# Shaping a Minibinder for a Pelagicoccus SMP-30-like Protein

Target sequence: MNTITEISRLKAPADLPQSLAWHADALWMGSLATKRIYQIDVETWTVKSEFPAPGNPFGMVSSGEELRVLCGETEEDNRFIRRLIPAHGFDTAFKIQCPDDTGSQLGFDGSSLHVSQWYNQVVLSLSPNGDVLETYRSPRGICGQVIIGDYIYIANTADEETNDYYLGRIDTKSGEYEDLANIPFQARALAHDGESFWTNHRAAGETVKFSL

Starting binder sequence: PPPHFEEVVRMLMNIKPFFELSLSEEEKEELSEKAEELIEELREEPDEKEARRMVIRLAKRMPGPPF

Here is the predicted structure of the unmutated complex.
């Protein structure tokens, strides 16, 4: 199994870069250090806009004209899906509780939101009300996801403190998992710009563009 | 014990802080005590969803980077 091919490695606009999403030709990133969401122009690597989040922005996904952000809130770190409207900010009326009060990253297949869960090693497809529609199993804890076609691509690891991370995918038709590459650092989040993958090397404060 | 007990205990045992000895001896002892108490509570928890949440709540309080 090959290691990912790094195309570029860039200093994130804030420490502890966590969530990532590709939306409207920009990379969106949430920081656990600042509790803010940043819209990044990837051609100039400059911040175009930023928003305070209602909690720790663990996950993010593009959904139509909007973003969904998985936020850790409360003293118990309960996890909720929040709505971010570009040009306006977070909609306080939209709030979906994550199953089992946990969730690491978000995905969207054009119809349904998907929540990955590191502790349960699953990706859950959700109804608009947050009810579980489908369950997809990972061999390891999930720390990033992006859905492309019929596949859920996941960053996953058995031990968060090692540099032994994996990029793999789950075929949504069969439920079968396949390892694709090693990720030799403690990755968080996964996004795809139509050509390349993006992730964070969180502890290093860096965002990484890569290919298989 | 409930039918989900063994699976939920396995979930607890697979959480890194209980299987990796990177913690101080004081931290390991405290976590071991909390884990033993949790196992006794799990024996009596009839709702699998609540049992899983109990394990996740313990995991979230442990040292290490959150997901």

The target is an SMP-30/gluconolactonase/LRE-like region-containing protein from Pelagicoccus, and the binder is a 67-residue helical miniprotein. The site is built mostly from target loops, which present the aromatic pair Trp118 and Tyr119 and three acidic stretches: Glu76 and Asp77, Asp100 and Asp101, and Asp159 through Glu161.

All structures and binding effects described here are computed, and none is measured. Each variant is made from, and compared with, the best design so far, called the reference. The first reference is the starting binder, which cannot be placed reliably on the target.

## 1. Positions 60 and 65

The binder receives glutamate in place of Lys60, in helix 3, and arginine in place of Pro65, in the C-terminal loop. Neither original residue has an assignable partner. The variant shows poorer predicted binding. It too lacks a reliable placement, so contacts cannot explain the decline.

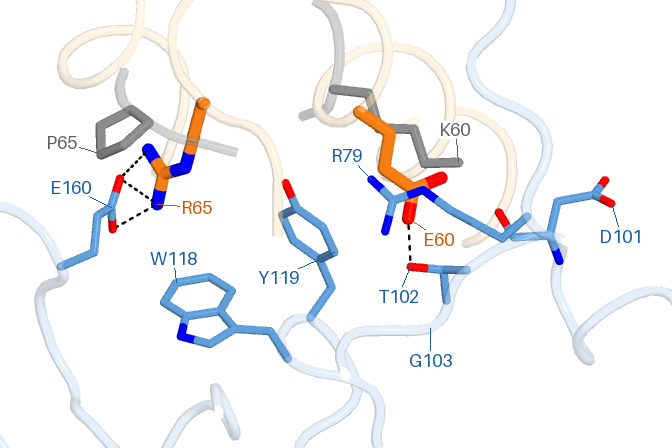
Binder Glu60 and Arg65 near target Arg79, Asp101 and Trp118, with old side chains gray, new ones orange and target residues blue. Throughout, dashed lines are the polar contacts of just the one model drawn; the discussion ignores those that don't recur across predictions.

## 2. Positions 53, 59 and 66

Again from the undocked start, helix 3 takes tyrosine in place of Arg53 and phenylalanine in place of Ala59, and the loop takes arginine in place of Pro66. All told, the variant is predicted to bind far more strongly, and it becomes the reference.

A defined complex appears. Tyr53 rests against target Asp100 and hydrogen-bonds to Asp101, while Phe59 meets target Tyr119. Arg66 lies against target Phe58, with backbone hydrogen bonds to target Arg188 and Arg202. Phenylalanine plausibly buries aromatic surface that alanine cannot reach, but the credit belongs to the three mutations jointly.

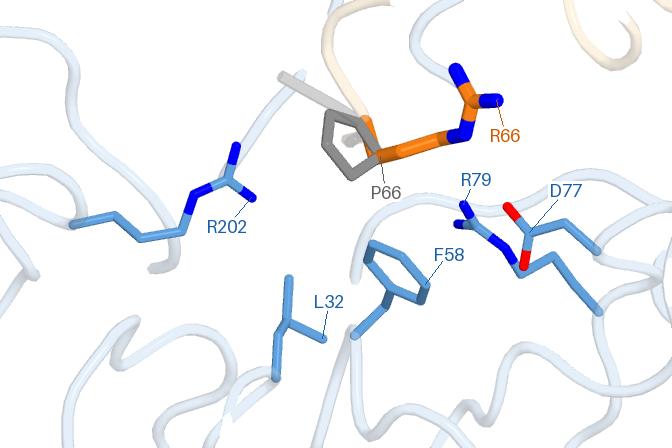
Arginine in place of binder Pro66, with target Phe58, Asp77 and Arg202.

## 3. Positions 59 and 61

Isoleucine goes in place of Phe59, which contacts target Tyr119, and histidine in place of Arg61, which forms a salt bridge with target Glu76. Computed affinity falls sharply relative to the reference. The binder no longer docks convincingly, perhaps because isoleucine lacks a flat ring and histidine, short and mostly neutral, pairs poorly with a carboxylate.

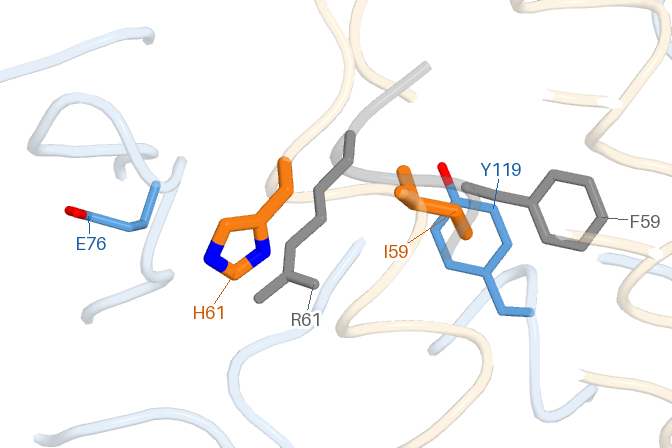
Binder mutations to Ile59 and His61, with target Glu76 and Tyr119.

## 4. Positions 18 and 67

This variant has isoleucine in place of Phe18 and tyrosine in place of Phe67. From helix 1, Phe18 touches target Trp118, Asp159 and Glu160. The terminal Phe67 nestles against target Trp118, Cys143 and Arg188, its backbone hydrogen-bonded to target Arg79. The variant shows much poorer predicted binding.

Ile18 contacts target Trp118 and Gln121, while Tyr67 leaves target Cys143 and Arg188 and hydrogen-bonds to Glu160. The binder shifts, losing contacts along helix 1, which suggests that a new hydrogen bond need not repay disturbed packing.

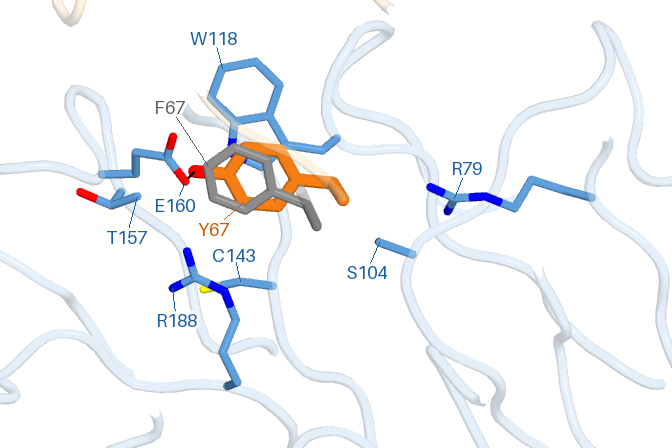
Tyrosine in place of binder Phe67, with target Trp118, Cys143, Glu160 and Arg188.

## 5. Positions 7 and 18

Methionine goes in place of both Glu7, which has no lasting target contact, and Phe18, the partner of target Trp118. All told, the modelled variant binds far more weakly. No dependable complex emerges, so the loss cannot be traced to either mutation.

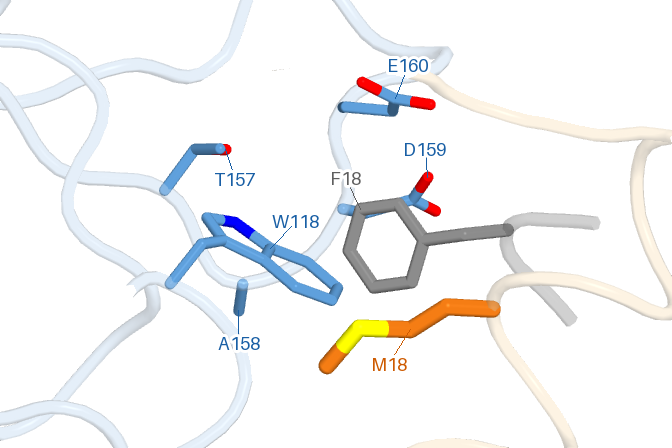
Methionine in place of binder Phe18, with target Trp118, Asp159 and Glu160.

## 6. Positions 18, 21 and 67

Leucine goes in place of Phe18 and Phe67, both partners of target Trp118, and phenylalanine in place of Leu21, which touches target Glu160 and Glu161. Predicted affinity roughly matches that of the reference, which is retained.

Leu18 reaches target Trp118, Tyr119, Gln121 and Ala158, and Phe21 meets target Ala158 and Asp159. Leu67 keeps target Trp118 and Arg188. In this combination, nonpolar bulk apparently substitutes for the rings at 18 and 67.

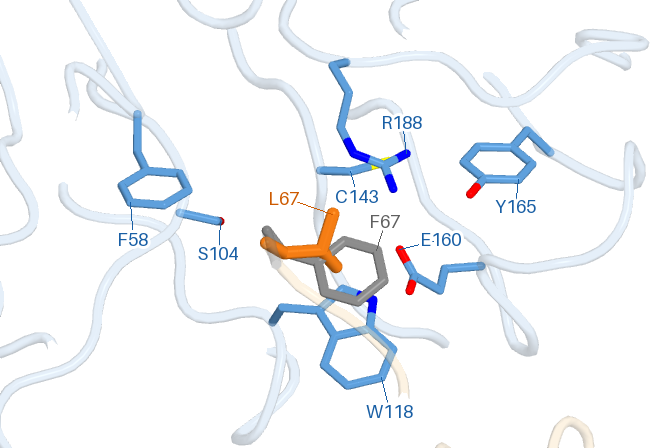
Leucine in place of binder Phe67, with target Trp118, Cys143 and Arg188.

## 7. Positions 18, 21 and 52

Tyrosine in place of Phe18 and isoleucine in place of Leu21 alter two neighbors of target Glu160. Glutamine goes in place of Arg52, which only grazes target Asn120. The variant shows much poorer computed binding and has no settled position. The added hydroxyl or altered branching may fit badly, or the lost positive charge may matter at this acidic site.

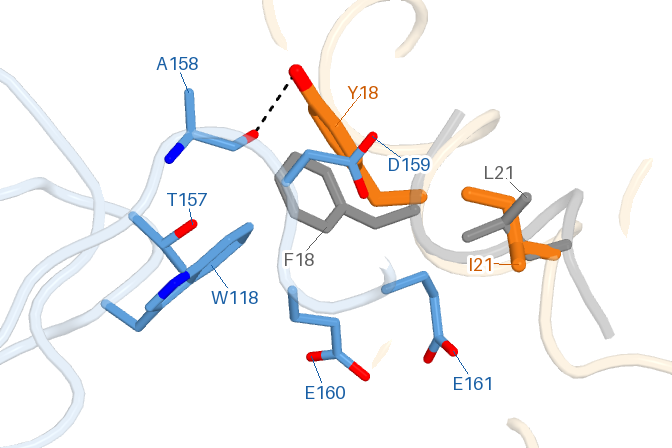
Binder mutations to Tyr18 and Ile21, with target Trp118, Glu160 and Glu161.

## 8. Positions 53 and 56

Asparagine goes in place of Tyr53, which engages target Asp100 and Asp101, and tyrosine in place of Ile56, which sits against target Thr102 and Tyr119. All told, the variant is expected to bind far more weakly. Its docking is uncertain, possibly because tyrosine overfills the space that isoleucine occupies.

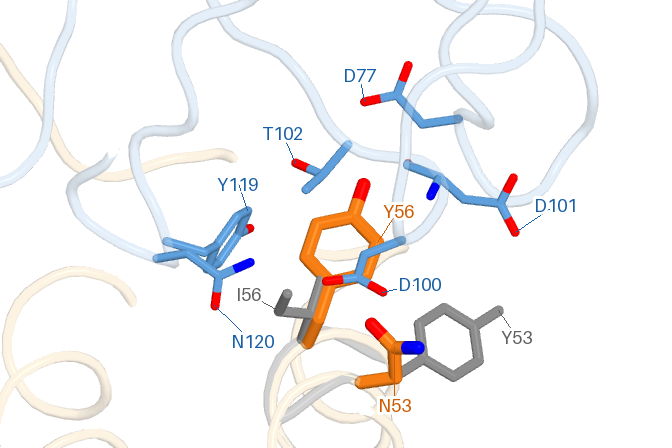
Binder mutations to Asn53 and Tyr56, laid onto the reference pose, with target Asp100, Thr102 and Tyr119.

## 9. Positions 56 and 67

Here threonine stands in place of Ile56, beside target Thr102 and Tyr119, and tyrosine in place of Phe67, beside target Trp118, Cys143 and Arg188. Predicted affinity drops far below that of the reference.

The binder shifts. Thr56 hydrogen-bonds to the backbone of target Asp100 but gives up Tyr119, and Tyr67 again leaves target Cys143 and Arg188. More polar side chains seem a poor trade for the original packing.

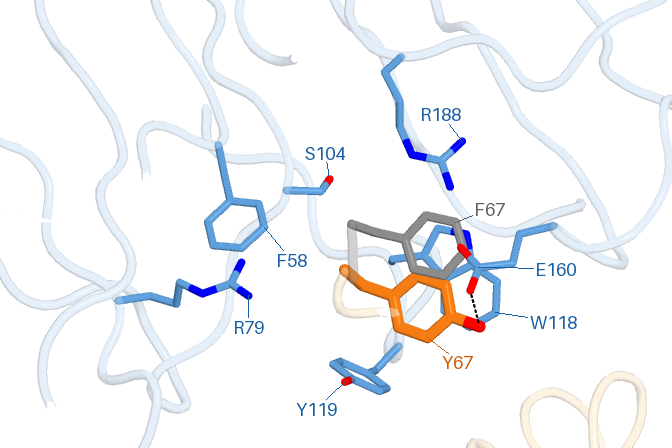
Tyrosine in place of binder Phe67, with target Trp118, Tyr119 and Glu160.

## 10. Positions 53, 60 and 67

Arginine goes in place of Tyr53, the partner of target Asp100 and Asp101, and in place of Lys60, which hydrogen-bonds to the backbone of target Asp77 and Asp101. Isoleucine goes in place of Phe67, beside target Cys143. The variant shows much poorer modelled binding.

Both arginines still reach the target, but Ile67 misses target Cys143 and the binder moves. Isoleucine's branch near the backbone may suit this spot less well than leucine's shape, although its effect is not isolated.

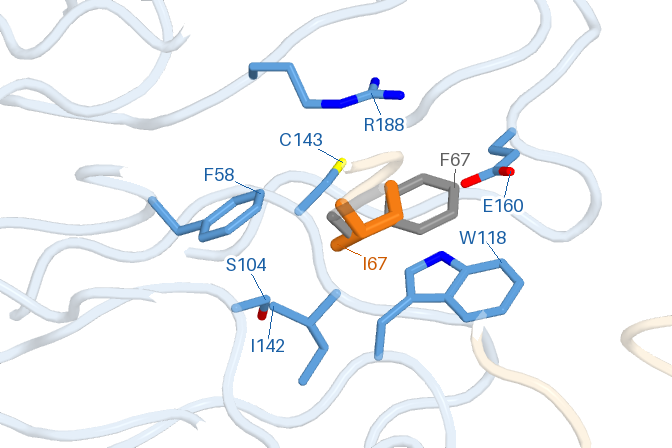
Isoleucine in place of binder Phe67, with target Trp118, Cys143 and Arg188.

## 11. Positions 7, 19 and 60

The mutations are lysine in place of the noncontacting Glu7, leucine in place of Phe19, which brushes target Tyr119, and arginine in place of Lys60, which binds the target backbone. All told, predicted binding is far weaker. No clear complex remains to explain why, but extra positive charge evidently guarantees nothing against an acidic surface.

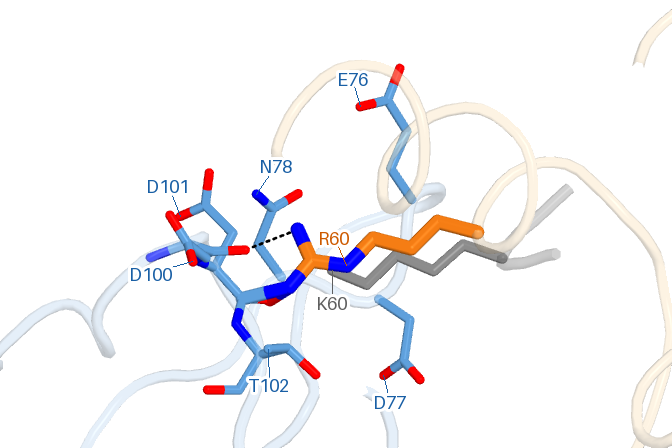
Arginine in place of binder Lys60, with target Glu76, Asp77 and Asp101.

## 12. Positions 18 and 21

Tryptophan goes in place of Phe18, next to target Trp118, and asparagine in place of Leu21, next to target Glu160 and Glu161. Computed affinity decreases greatly relative to the reference, and the placement becomes unreliable. Crowding by the larger ring and loss of leucine's nonpolar surface are both plausible causes.

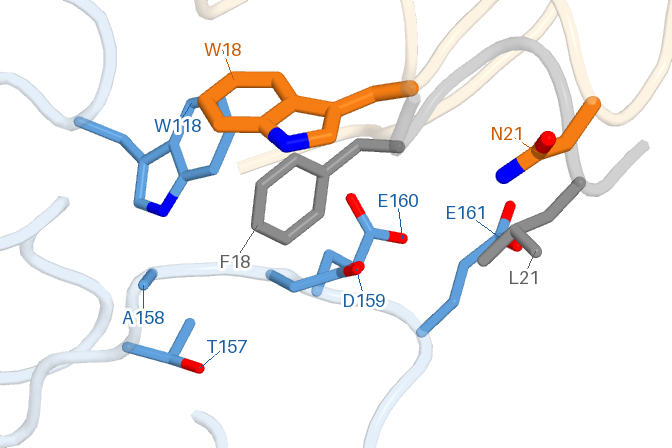
Binder mutations to Trp18 and Asn21, with target Trp118, Glu160 and Glu161.

## 13. Positions 18, 19 and 66

Histidine in place of Phe18 and asparagine in place of Phe19 alter the face toward target Trp118 and Tyr119. Alanine goes in place of Arg66, which contacts target Phe58. The variant shows much poorer predicted binding.

His18 touches only target Gln121, and Asn19 merely skims the aromatic pair. Ala66 keeps target Phe58 but loses the hydrogen bond to target Arg188. The polar replacements probably cover the target's rings poorly.

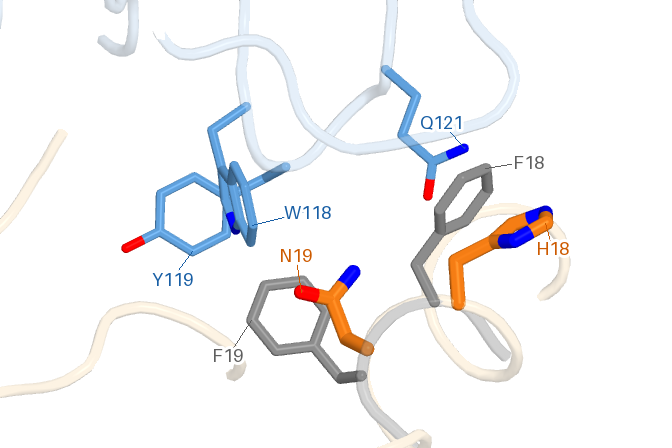
Binder mutations to His18 and Asn19, with the old binder laid onto the new pose beside target Trp118, Tyr119 and Gln121.

## 14. Positions 18 and 53

Methionine goes in place of Phe18, which touches target Trp118, Asp159 and Glu160, and arginine in place of Tyr53, beside target Asp100 and Asp101. All told, the variant is predicted to bind more strongly, and both mutations enter the reference.

Met18 fits against target Trp118, Gln121 and Ala158, while Arg53 lies against both target Asp100 and Asp101. Flexible packing and complementary charge may explain the gain. Both mutations appear earlier in much weaker variants, so the accompanying changes evidently matter.

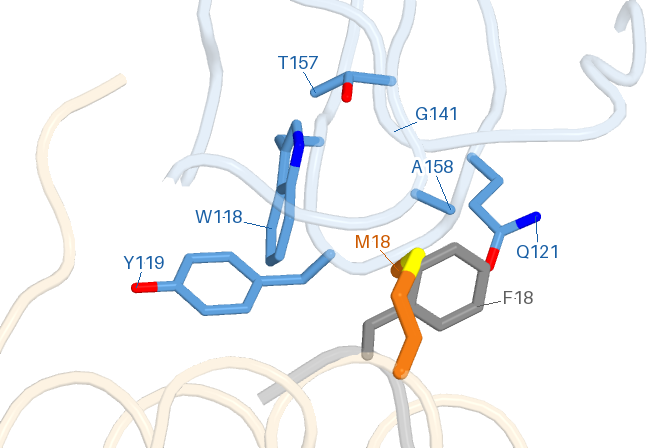
Methionine in place of binder Phe18, with the old binder laid onto the new pose beside target Trp118, Gln121 and Ala158.

## 15. Positions 21 and 52

Glycine goes in place of Leu21, now against target Ala158 and Asp159, and tyrosine in place of Arg52, now salt-bridged to target Asp100. Modelled affinity falls steeply relative to the reference.

Gly21 scarcely reaches target Glu161, and Tyr52 only brushes target Asn120. Lost packing and charge pairing are the likely costs, and glycine may also loosen helix 1.

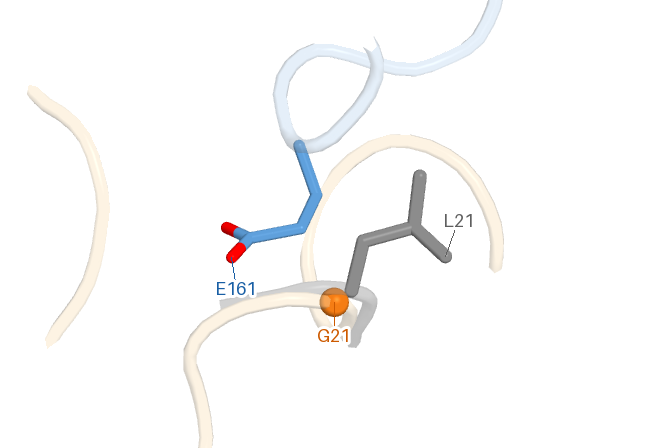
Glycine in place of binder Leu21, with the old binder laid onto the new pose beside target Glu161.

## 16. Positions 7 and 63

The binder takes alanine in place of Glu7 and phenylalanine in place of Pro63, neither of which touches the target consistently. The variant shows better predicted binding and becomes the reference.

The new residues make no steady contact either. Elsewhere, binder Lys60 gains a salt bridge with target Asp77 while approaching the like-charged Arg79, and some other contacts lapse. The benefit is presumably indirect, perhaps from removing a proline from helix 3 or a negative charge from the binder.

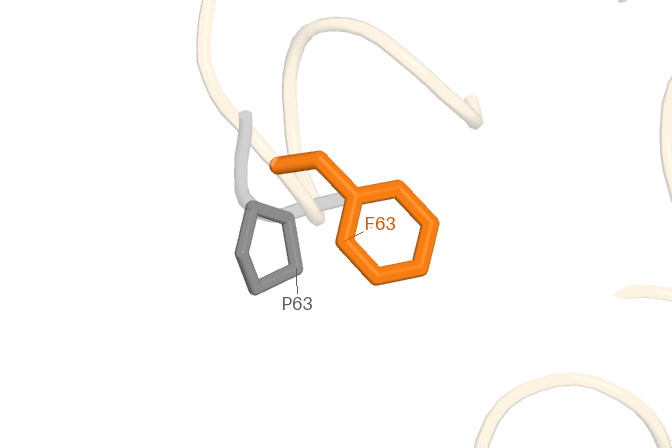
Phenylalanine in place of binder Pro63, with no target residue near enough to draw.

## 17. Positions 15 and 67

Valine goes in place of Ile15, which touches target Tyr119, and tyrosine in place of Phe67, which touches target Trp118, Cys143, Glu160 and Arg188. All told, the variant is predicted to bind more weakly.

Both positions keep their partners, and Tyr67 adds contact with target Ser104 and hydrogen bonds to Glu160 and Arg188. Contacts alone therefore do not explain the loss. Stripping water from the hydroxyl, or shrinking residue 15, may outweigh the additions.

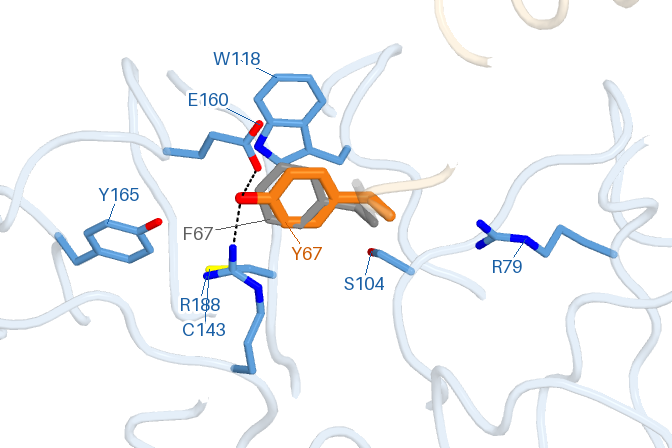
Tyrosine in place of binder Phe67, with target Ser104, Trp118, Glu160 and Arg188.

## What the target wants from a binder

The best design by prediction is variant 16: PPPHFEAVVRMLMNIKPMFELSLSEEEKEELSEKAEELIEELREEPDEKEARRMVIRLFKRMFGPRF

It differs from the start by Ala7, Met18, Phe59, Phe63 and Arg66, and has a confidently modelled interface with far stronger predicted binding.

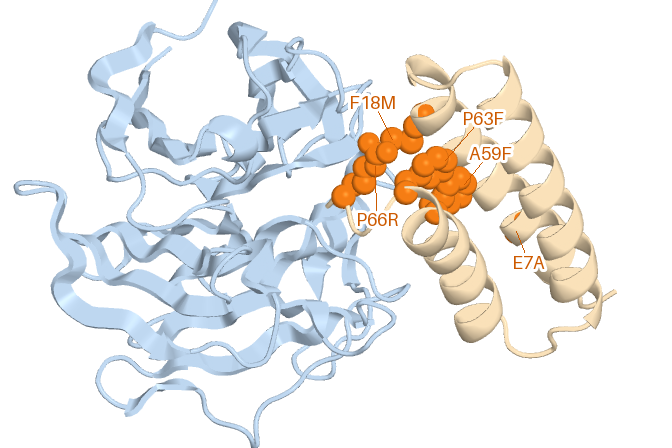
The final complex, with the target pale blue, the binder pale orange and side chains that differ from the start as orange spheres.

The predictions favor nonpolar cover for target Trp118 and Tyr119, supplied by binder Ile15, Met18, Phe19, Ile56, Phe59 and Phe67. Position 18 accepts methionine, leucine or phenylalanine in suitable combinations, and position 21 suits leucine or phenylalanine. Position 67 suits phenylalanine, or leucine in one combination, with its backbone bonded to target Arg79.

Around this core, the predictions favor well-placed positive side chains: binder Arg52 and Arg53 at target Asp100, binder Arg57 and Arg61 at target Glu76, binder Lys60 at target Asp77, and binder Arg66 at target Glu160 and Glu161.

They disfavor variants with polar or oversized residues at binder positions 18 and 56, glycine or asparagine at 21, or tyrosine at 67, even when new hydrogen bonds form. Because every variant combines mutations, these preferences remain inferences about side chains in context.